Mutational analysis of an antibody Fv designed against a helix-turn-helix transcriptional regulator

The target is a helix-turn-helix transcriptional regulator from Rhodospirillales.

Target sequence: MQPQEVKAWRERHGWSQKEAAAALGIGKSTLESYERGYRSEDKRPVVVPKTIRLAMAALDMGVTDYKPPKMP

Starting Fv, numbered sequentially along each chain: VH: QVQLEQSGAEVKKPGSSVKVSCKASGPTNDNGSVSWVRQAPGQGLEWMGRIHPFFGFTNYAQKFQGRVTFTADKSTATSYMELRSLKSEDTAVYYCARIDLLLGLVIKEVWGLGTTVTVSS VL: DIVMTQSPLSLPVIPGEPASISCRSSQSLVNSEGLNFLDWYLQKPGQSPQLLIYLGSNRASGVPDRFSGSGSGTDFTLTISRVEAEDVGVYYCLQSVNSKLLTFGGGTKLEIK

Backbone model:
Amino acid sequence: MQPQEVKAWRERHGWSQKEAAAALGIGKSTLESYERGYRSEDKRPVVVPKTIRLAMAALDMGVTDYKPPKMP
Amino acid sequence: QVQLEQSGAEVKKPGSSVKVSCKASGPTNDNGSVSWVRQAPGQGLEWMGRIHPFFGFTNYAQKFQGRVTFTADKSTATSYMELRSLKSEDTAVYYCARIDLLLGLVIKEVWGLGTTVTVSS
Amino acid sequence: DIVMTQSPLSLPVIPGEPASISCRSSQSLVNSEGLNFLDWYLQKPGQSPQLLIYLGSNRASGVPDRFSGSGSGTDFTLTISRVEAEDVGVYYCLQSVNSKLLTFGGGTKLEIK
């Protein structure tokens, strides 16, 4: 997942970095590093975790929290 | 299809407050922001701001900052707009709407029918 | 604030003829992906607004083919290839590139001559 794709995802939601981070349940600096593609402290590449990518997909579908399915 | 059901018309005196409700009904999930848009008689559409009903994120147009408050009750799927210190210029139809088009494939645009607020002495 | 300017203010049209409505913004409406955050709405008499076009050029579900959107950046056009009586109403453009302050254009009233 490319840094520009993270930023575009946030822009499609109309969120600030602080808001998008809150929606994902992560720190603002963590979201900033995803949008940059590296950590500012040591310039190491940053990979967006699969859990975060799945959370982004859930938010795109309007799902904001896990709800167990109703069982018959 | 989601529907937005708004509270009924209100007649108010200058200096008072009004609180308009907007209830989401039909097949719904937690989802996108609710915008408040007003339209004075014979005038265009004016965006007042928005609230994300689950996360509580709010944005207020500067013109209304300090005079308007958006709240939401997740348990009833209802959003509220409260406008204080009413003036005759606040006479308008007030709409709630989901106009976040990021999710046009998943979350469709929808408008309430509007709530007429008349401010007269 | 992003200022949205629509022209003309009033547009009388003969049924069956084309119509064109302009929307200009004071700033670019392009996001980091190159998408134009410009939508078109129609408010028919006595009704709530309804979406026609999103992201510059995409027709909303159920919108007839005679409606099309074009333009990019700061200059956008809504075109109706053949106006019908049901198209009467006020057309508004909306920018959402500024997530903290959405802005409608002033509106264009389409009327049958």

All structures and outcomes here are computed predictions, not measurements.

In the first step, the binder with VH L102F is predicted to underperform the starting design. Leu102, in CDR-H3, packs against target Arg12 and His13, whereas Phe102 finds no stable partner. VH Val106 also loses target Met61, although VH Asn31 gains target Thr64. The rigid ring probably fits less well than a branched aliphatic side chain, and the starting design remains the current lead.

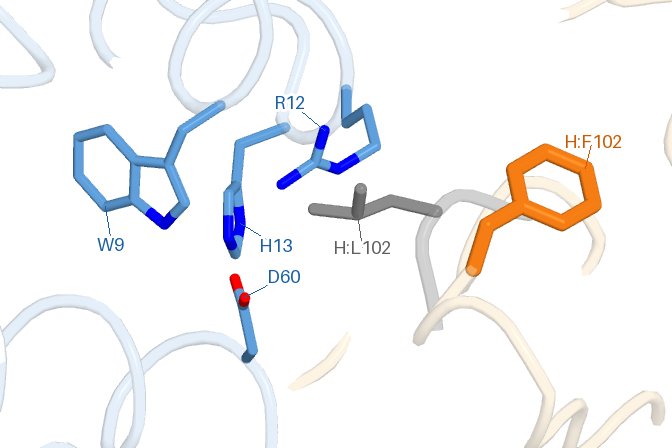
VH L102F near target Arg12 and His13, with the old side chain in gray, the new one in orange and target residues in blue. Here and below, any dashes link polar atoms that lie close in one sampled model; some don't hold up in repeat predictions, and the text doesn't count them.

With the current lead as the baseline, VH F57K sharply lowers predicted affinity. Phe57, in CDR-H2, rests on target Trp15, Glu19 and Ala22, and the lysine variant cannot be placed reliably. A possible charge pair with Glu19 apparently does not replace the broad nonpolar face of the ring. Phe57 stays.

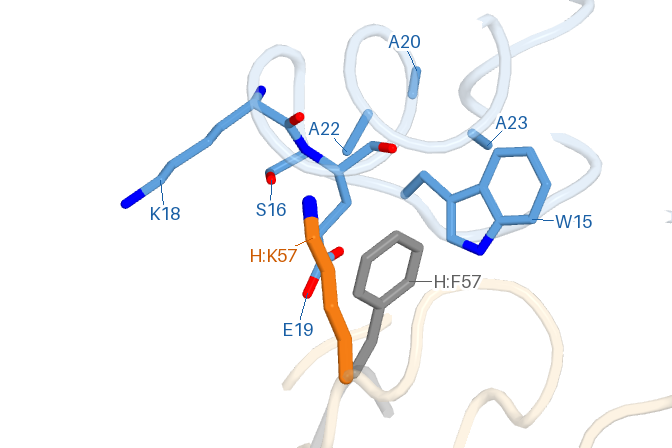
VH F57K, overlaid on the earlier pose, near target Trp15, Glu19 and Ala22.

For VH F54Y with VL E33L, the predicted binding verdict is favorable. Tyr54, in CDR-H2, keeps the packing on target Thr64. In CDR-L1, Glu33 touches target Ala8 and forms a salt bridge with Arg12, while Leu33 instead lies along the helix at Gln4, Glu5 and Ala8. Covering the nonpolar parts of these residues may outweigh the lost charge pair, though neither mutation is tested alone. The pose shifts: VH Asn31 gains a hydrogen bond to target Thr64 and VH Leu102 reaches Asp60, while VH Arg50 and VL Ser32 each lose a hydrogen bond. Both mutations enter the current lead.

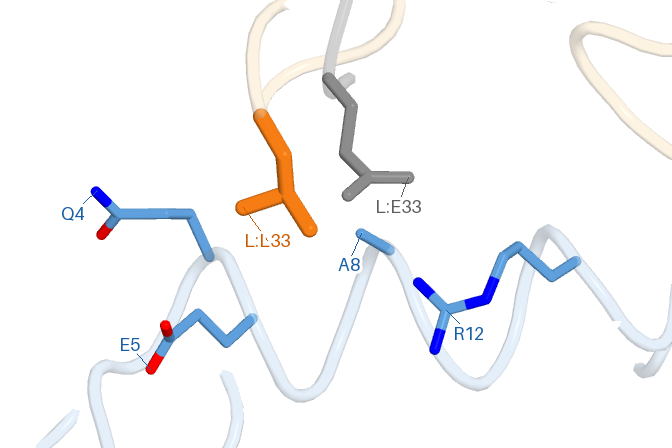
VL E33L near target Gln4, Glu5, Ala8 and Arg12.

The binder with VH Y54P and VL S99T is predicted to fall far short of the current lead. Before mutation, Tyr54 packs on target Thr64, and Ser99, in CDR-L3, hydrogen-bonds to the backbone of target Arg12. The variant has no dependable pose. Proline removes the aromatic ring and constrains its loop, and threonine adds a methyl close to the target backbone, so either could be responsible. Neither is kept.

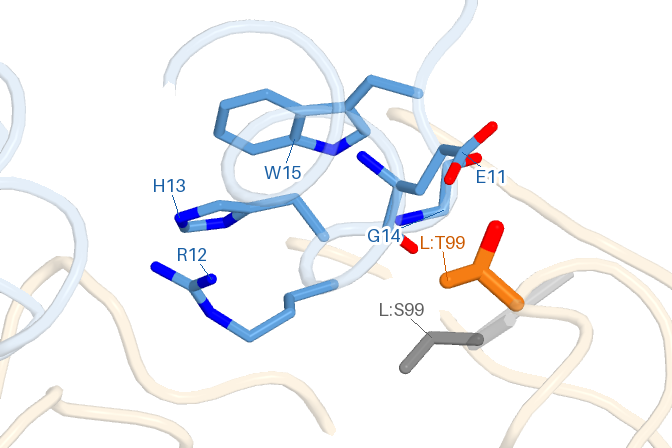
VL S99T, overlaid on the earlier pose, near target Glu11, Arg12 and Gly14.

Relative to the current lead, VH N29L with VL N98S lowers predicted affinity. Asn29, in CDR-H1, only grazes target Gly62 and Val63, and Leu29 makes no lasting contact. VL position 98, in CDR-L3, has no regular partner in either form. VH Arg50 even gains a hydrogen bond to the backbone of target His13, so the contacts leave the decline unexplained. Both mutations are dropped.

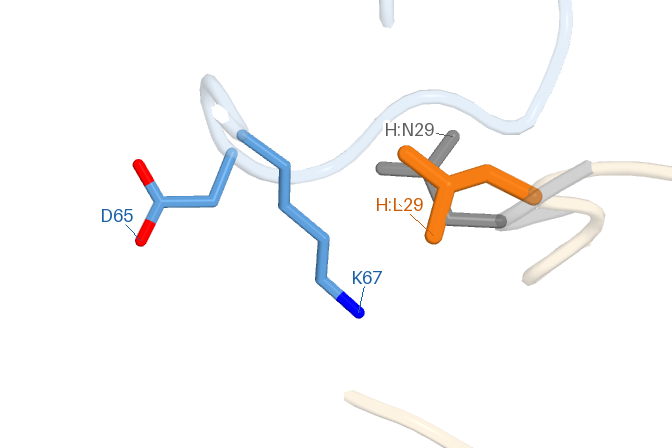
VH N29L near target Asp65 and Lys67.

Looking at VH L101W, the computed verdict is strongly unfavorable. Leu101, in CDR-H3, has no persistent target contact, and Trp101 merely brushes target Arg12 and Asp60. The pose shifts, bringing VH Asn29 and Asp30 against target Gly62 and Thr64, respectively. However, VH Asn31 loses its hydrogen bonds to both, and VH Leu102 leaves target Asp60. In this background the indole seems to displace the binder without settling into place, and the current lead is unchanged.

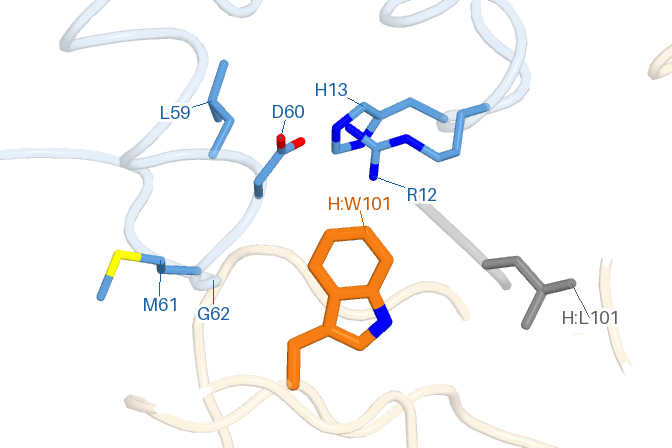
VH L101W near target Arg12 and Asp60, with the old binder overlaid on the new pose.

The binder with VH D30S, VH L101W and VL S32T is predicted to outbind the current lead. Trp101 now packs on target Arg12, and its backbone hydrogen-bonds to that of target Asp60, although VH Leu102 loses its Asp60 contact. An indole offers a flat surface well suited to arginine. The other two positions stay peripheral: VH Ser30, like the aspartate, skims target Met61 and Gly62, and VL Thr32 skims Gln4, where the serine also brushes Ala8. Since L101W alone fares poorly, one or both companions probably allow the tryptophan to seat. All three are carried forward.

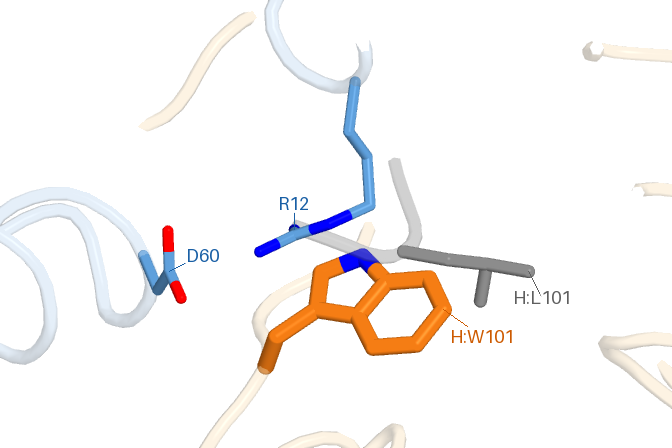
VH L101W near target Arg12 and Asp60, with the old binder overlaid on the new pose.

Against this baseline, the reversions VH W101L and VL T32S lower predicted affinity. Leu101 packs on target His13 but loses the Arg12 packing and the Asp60 backbone bond, while VL Ser32 remains marginal. VH Phe55, Val106 and Ile107 gain contacts, and VH Leu102 loses target Met61. D30S alone therefore does not reproduce the preceding gain, and the current lead retains Trp101 and Thr32.

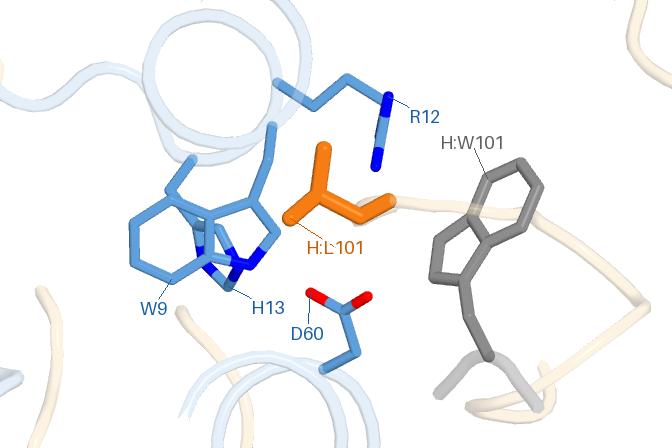
VH W101L near target Arg12, His13 and Asp60, with the old binder overlaid on the new pose.

For VH F55L, the predicted verdict is strongly unfavorable. Phe55, in CDR-H2, spans target Ala23, Leu59 and Thr64, and with leucine the complex is no longer modelled with confidence. Because leucine is also hydrophobic, this largely nonpolar patch appears to need the size and shape of the ring. Phe55 is retained.

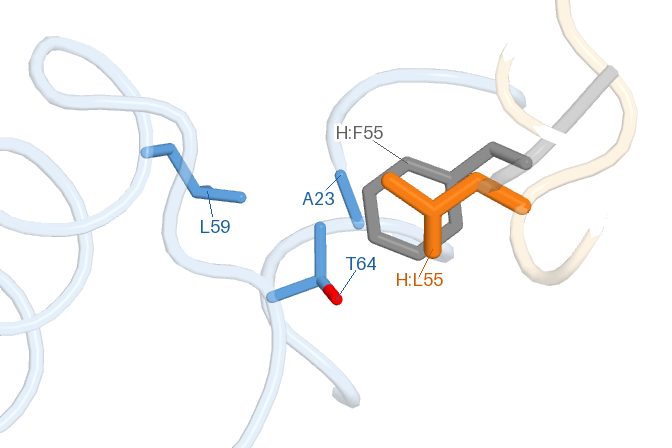
VH F55L near target Ala23, Leu59 and Thr64.

The binder with VH Y54N and VH W101H is expected to underperform the current lead by a wide margin. Asn54 still packs on target Thr64, but His101 holds neither Arg12 nor Asp60. The pose shifts, and despite new contacts from VH Asn31, Arg50 and Phe55, VH His52 loses target Trp15, VH Asn59 loses Gly14 and VH Leu102 loses Met61. The smaller ring at position 101 is a plausible cause, but Y54N may contribute. Neither is adopted.

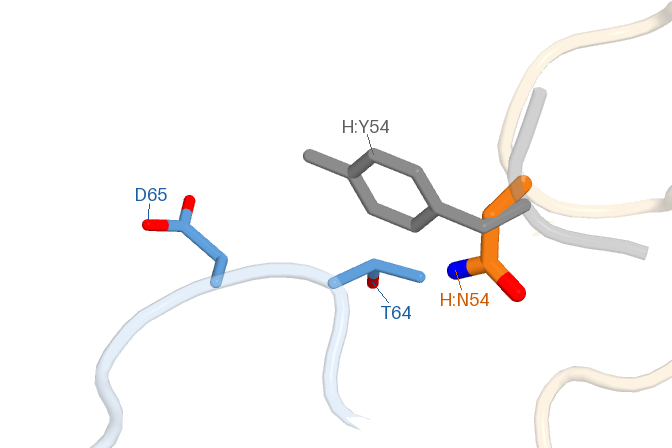
VH Y54N near target Thr64 and Asp65.

Compared with the current lead, VL N31E reduces predicted affinity. Both side chains at this CDR-L1 position make only glancing contact with target Ala8. VH Trp101 gains a hydrogen bond to the target Asp60 backbone and takes over Met61 from VH Leu102. These changes do not clearly explain the result, though an added negative charge may be unwelcome beside a helix bearing target Glu5 and Glu11. VL Asn31 stays.

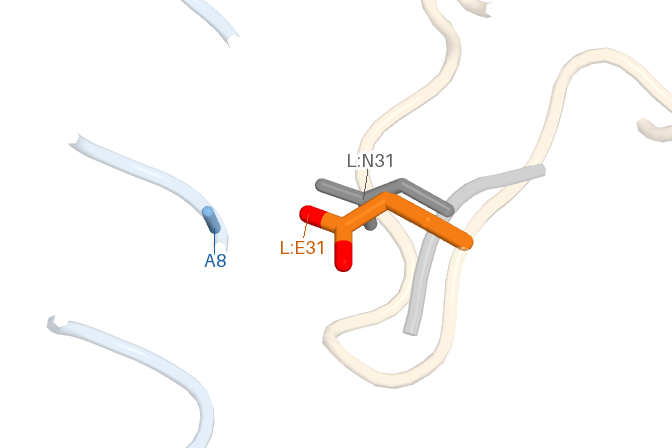
VL N31E near target Ala8.

Looking at VH S30D with VL S99T, the computed verdict is strongly unfavorable, and no reliable pose emerges. In the current lead, VH Ser30 lies at the edge of target Met61 and Gly62, while VL Ser99 hydrogen-bonds to the Glu11 backbone and packs on Arg12. Both variants containing Thr99 lose their pose, which suggests crowding. However, the pairing of Asp30 with Trp101 also fares poorly earlier, so the cause remains ambiguous. Both serines are retained.

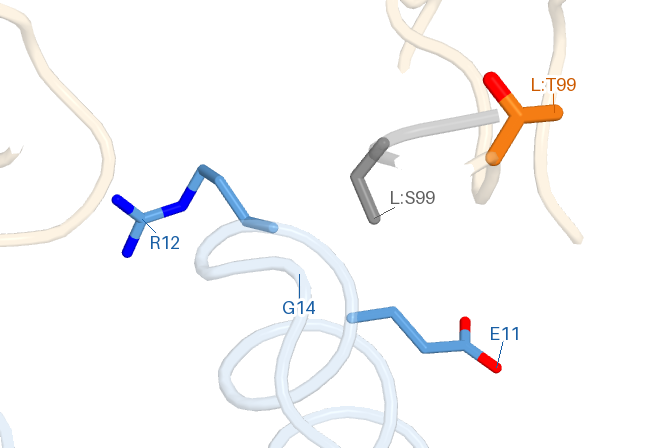
VL S99T, overlaid on the earlier pose, near target Glu11, Arg12 and Gly14.

The binder with VH Y54Q and VH N59Q is predicted to bind far more weakly than the current lead. Tyr54 covers target Thr64, and Asn59, in CDR-H2, hydrogen-bonds to the target Gly14 backbone. The variant's placement is uncertain. Glutamine removes the ring at one site and extends the amide by a carbon at the other, and either change could disrupt the fit. Both are discarded.

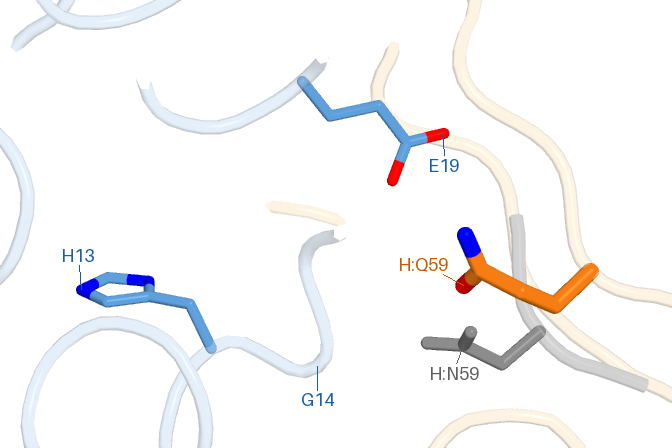
VH N59Q near target His13, Gly14 and Glu19.

With the current lead as the baseline, VH N59H with VH L102M lowers predicted affinity. His59 exchanges the bond to target Gly14 for one to Glu19. Met102 keeps the leucine's packing on target Met61 and adds packing and a backbone hydrogen bond with Asp60. VH Tyr54 gains a bond to target Asp65, but VH His52 loses Trp15, and VL Ser99 moves from Arg12 to Gly14. The new contacts apparently do not make up for those displaced, and neither mutation is kept.

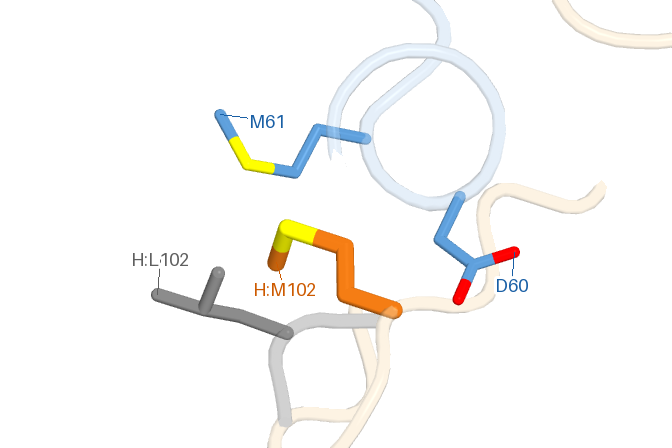
VH L102M near target Asp60 and Met61.

For VH S30P, G32A and F57R together, the predicted verdict is strongly unfavorable, with no well-defined pose. Ser30 and Gly32 have only faint contacts around target Gly62, but their replacements may restrict CDR-H1. Arg57 replaces the ring that rests on target Trp15 and Glu19. The result echoes F57K, although it cannot be assigned to one mutation. The current lead stands.

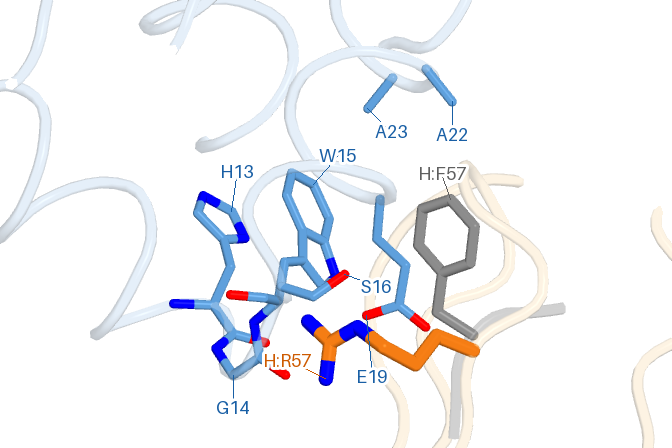
VH F57R, overlaid on the earlier pose, near target Trp15, Glu19 and Ala22.

The binder with VL S99G is predicted to outbind the current lead. Ser99 hydrogen-bonds to the target Glu11 backbone and packs on Arg12. Gly99 gives up that packing and bonds to Glu11 backbone to backbone, with no other contacts changing. Removing the side chain probably lets CDR-L3 fit more closely against the end of the helix, consistent with the poor showing of the bulkier threonine variants. The mutation joins the current lead.

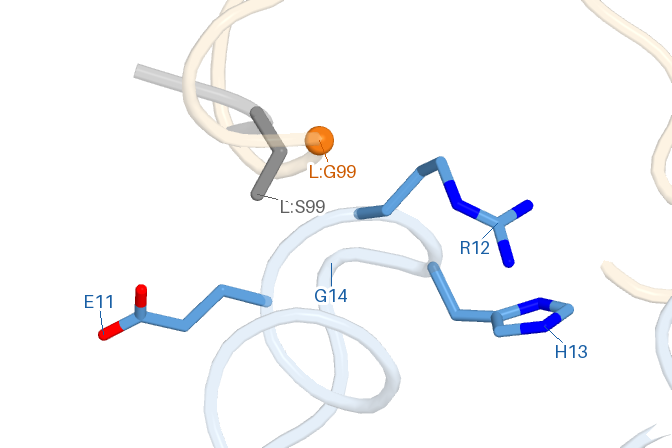
VL S99G near target Glu11, Arg12, His13 and Gly14.

Relative to this lead, VH N59G lowers predicted affinity. The hydrogen bond from Asn59 to the target Gly14 backbone disappears, and Gly59 has no consistent contact. VH Arg50 takes up Gly14, but VH Asp100 loses target Met61 and VH Trp101 loses its backbone bond to Asp60. The short amide thus seems to help position the wider interface, and Asn59 is retained.

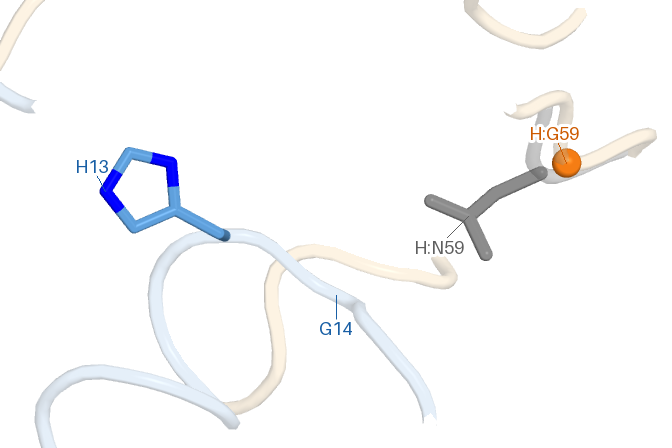
VH N59G near target His13 and Gly14.

The best design overall carries VH D30S, F54Y and L101W with VL S32T, E33L and S99G. It is predicted to bind far better than the starting Fv, and its interface is modelled with confidence.

Final sequence: VH: QVQLEQSGAEVKKPGSSVKVSCKASGPTNSNGSVSWVRQAPGQGLEWMGRIHPYFGFTNYAQKFQGRVTFTADKSTATSYMELRSLKSEDTAVYYCARIDWLLGLVIKEVWGLGTTVTVSS VL: DIVMTQSPLSLPVIPGEPASISCRSSQSLVNTLGLNFLDWYLQKPGQSPQLLIYLGSNRASGVPDRFSGSGSGTDFTLTISRVEAEDVGVYYCLQSVNGKLLTFGGGTKLEIK

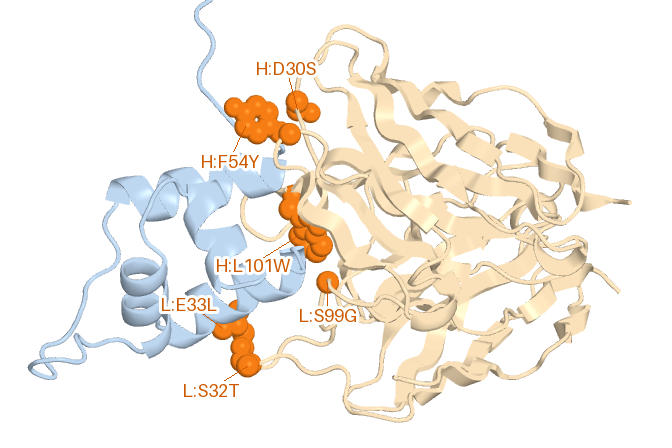
The whole final complex, with the target in pale blue, the binder in pale orange and side chains that differ from the start as orange spheres.

The predictions favor an aromatic CDR-H2, with VH Phe55 on target Ala23, Leu59 and Thr64, VH Phe57 on Trp15 and Glu19, and VH Tyr54 on Thr64. In CDR-H3, they favor Trp101 against target Arg12, but only in the background containing VH Ser30 and VL Thr32, with VH Asp100 and Leu102 on target Met61. VL Leu33 covers the helix at target Gln4, Glu5 and Ala8, and VL Phe37 also packs on Arg12.

The favored hydrogen bonds engage the target's backbone: VH Asn31 at Gly62, VH Arg50 at His13, VH Trp101 at Asp60, VH Asn59 at Gly14 and VL Gly99 at Glu11. Of these, VH position 59 appears to need a short amide, and VL position 99 does best with no side chain. The predictions argue against leucine at VH 55, a positive charge at VH 57, phenylalanine at VH 102 and glutamate at VL 31. On evidence from combined mutations only, they also disfavor losing the ring at VH 54 and adding bulk at VL 99.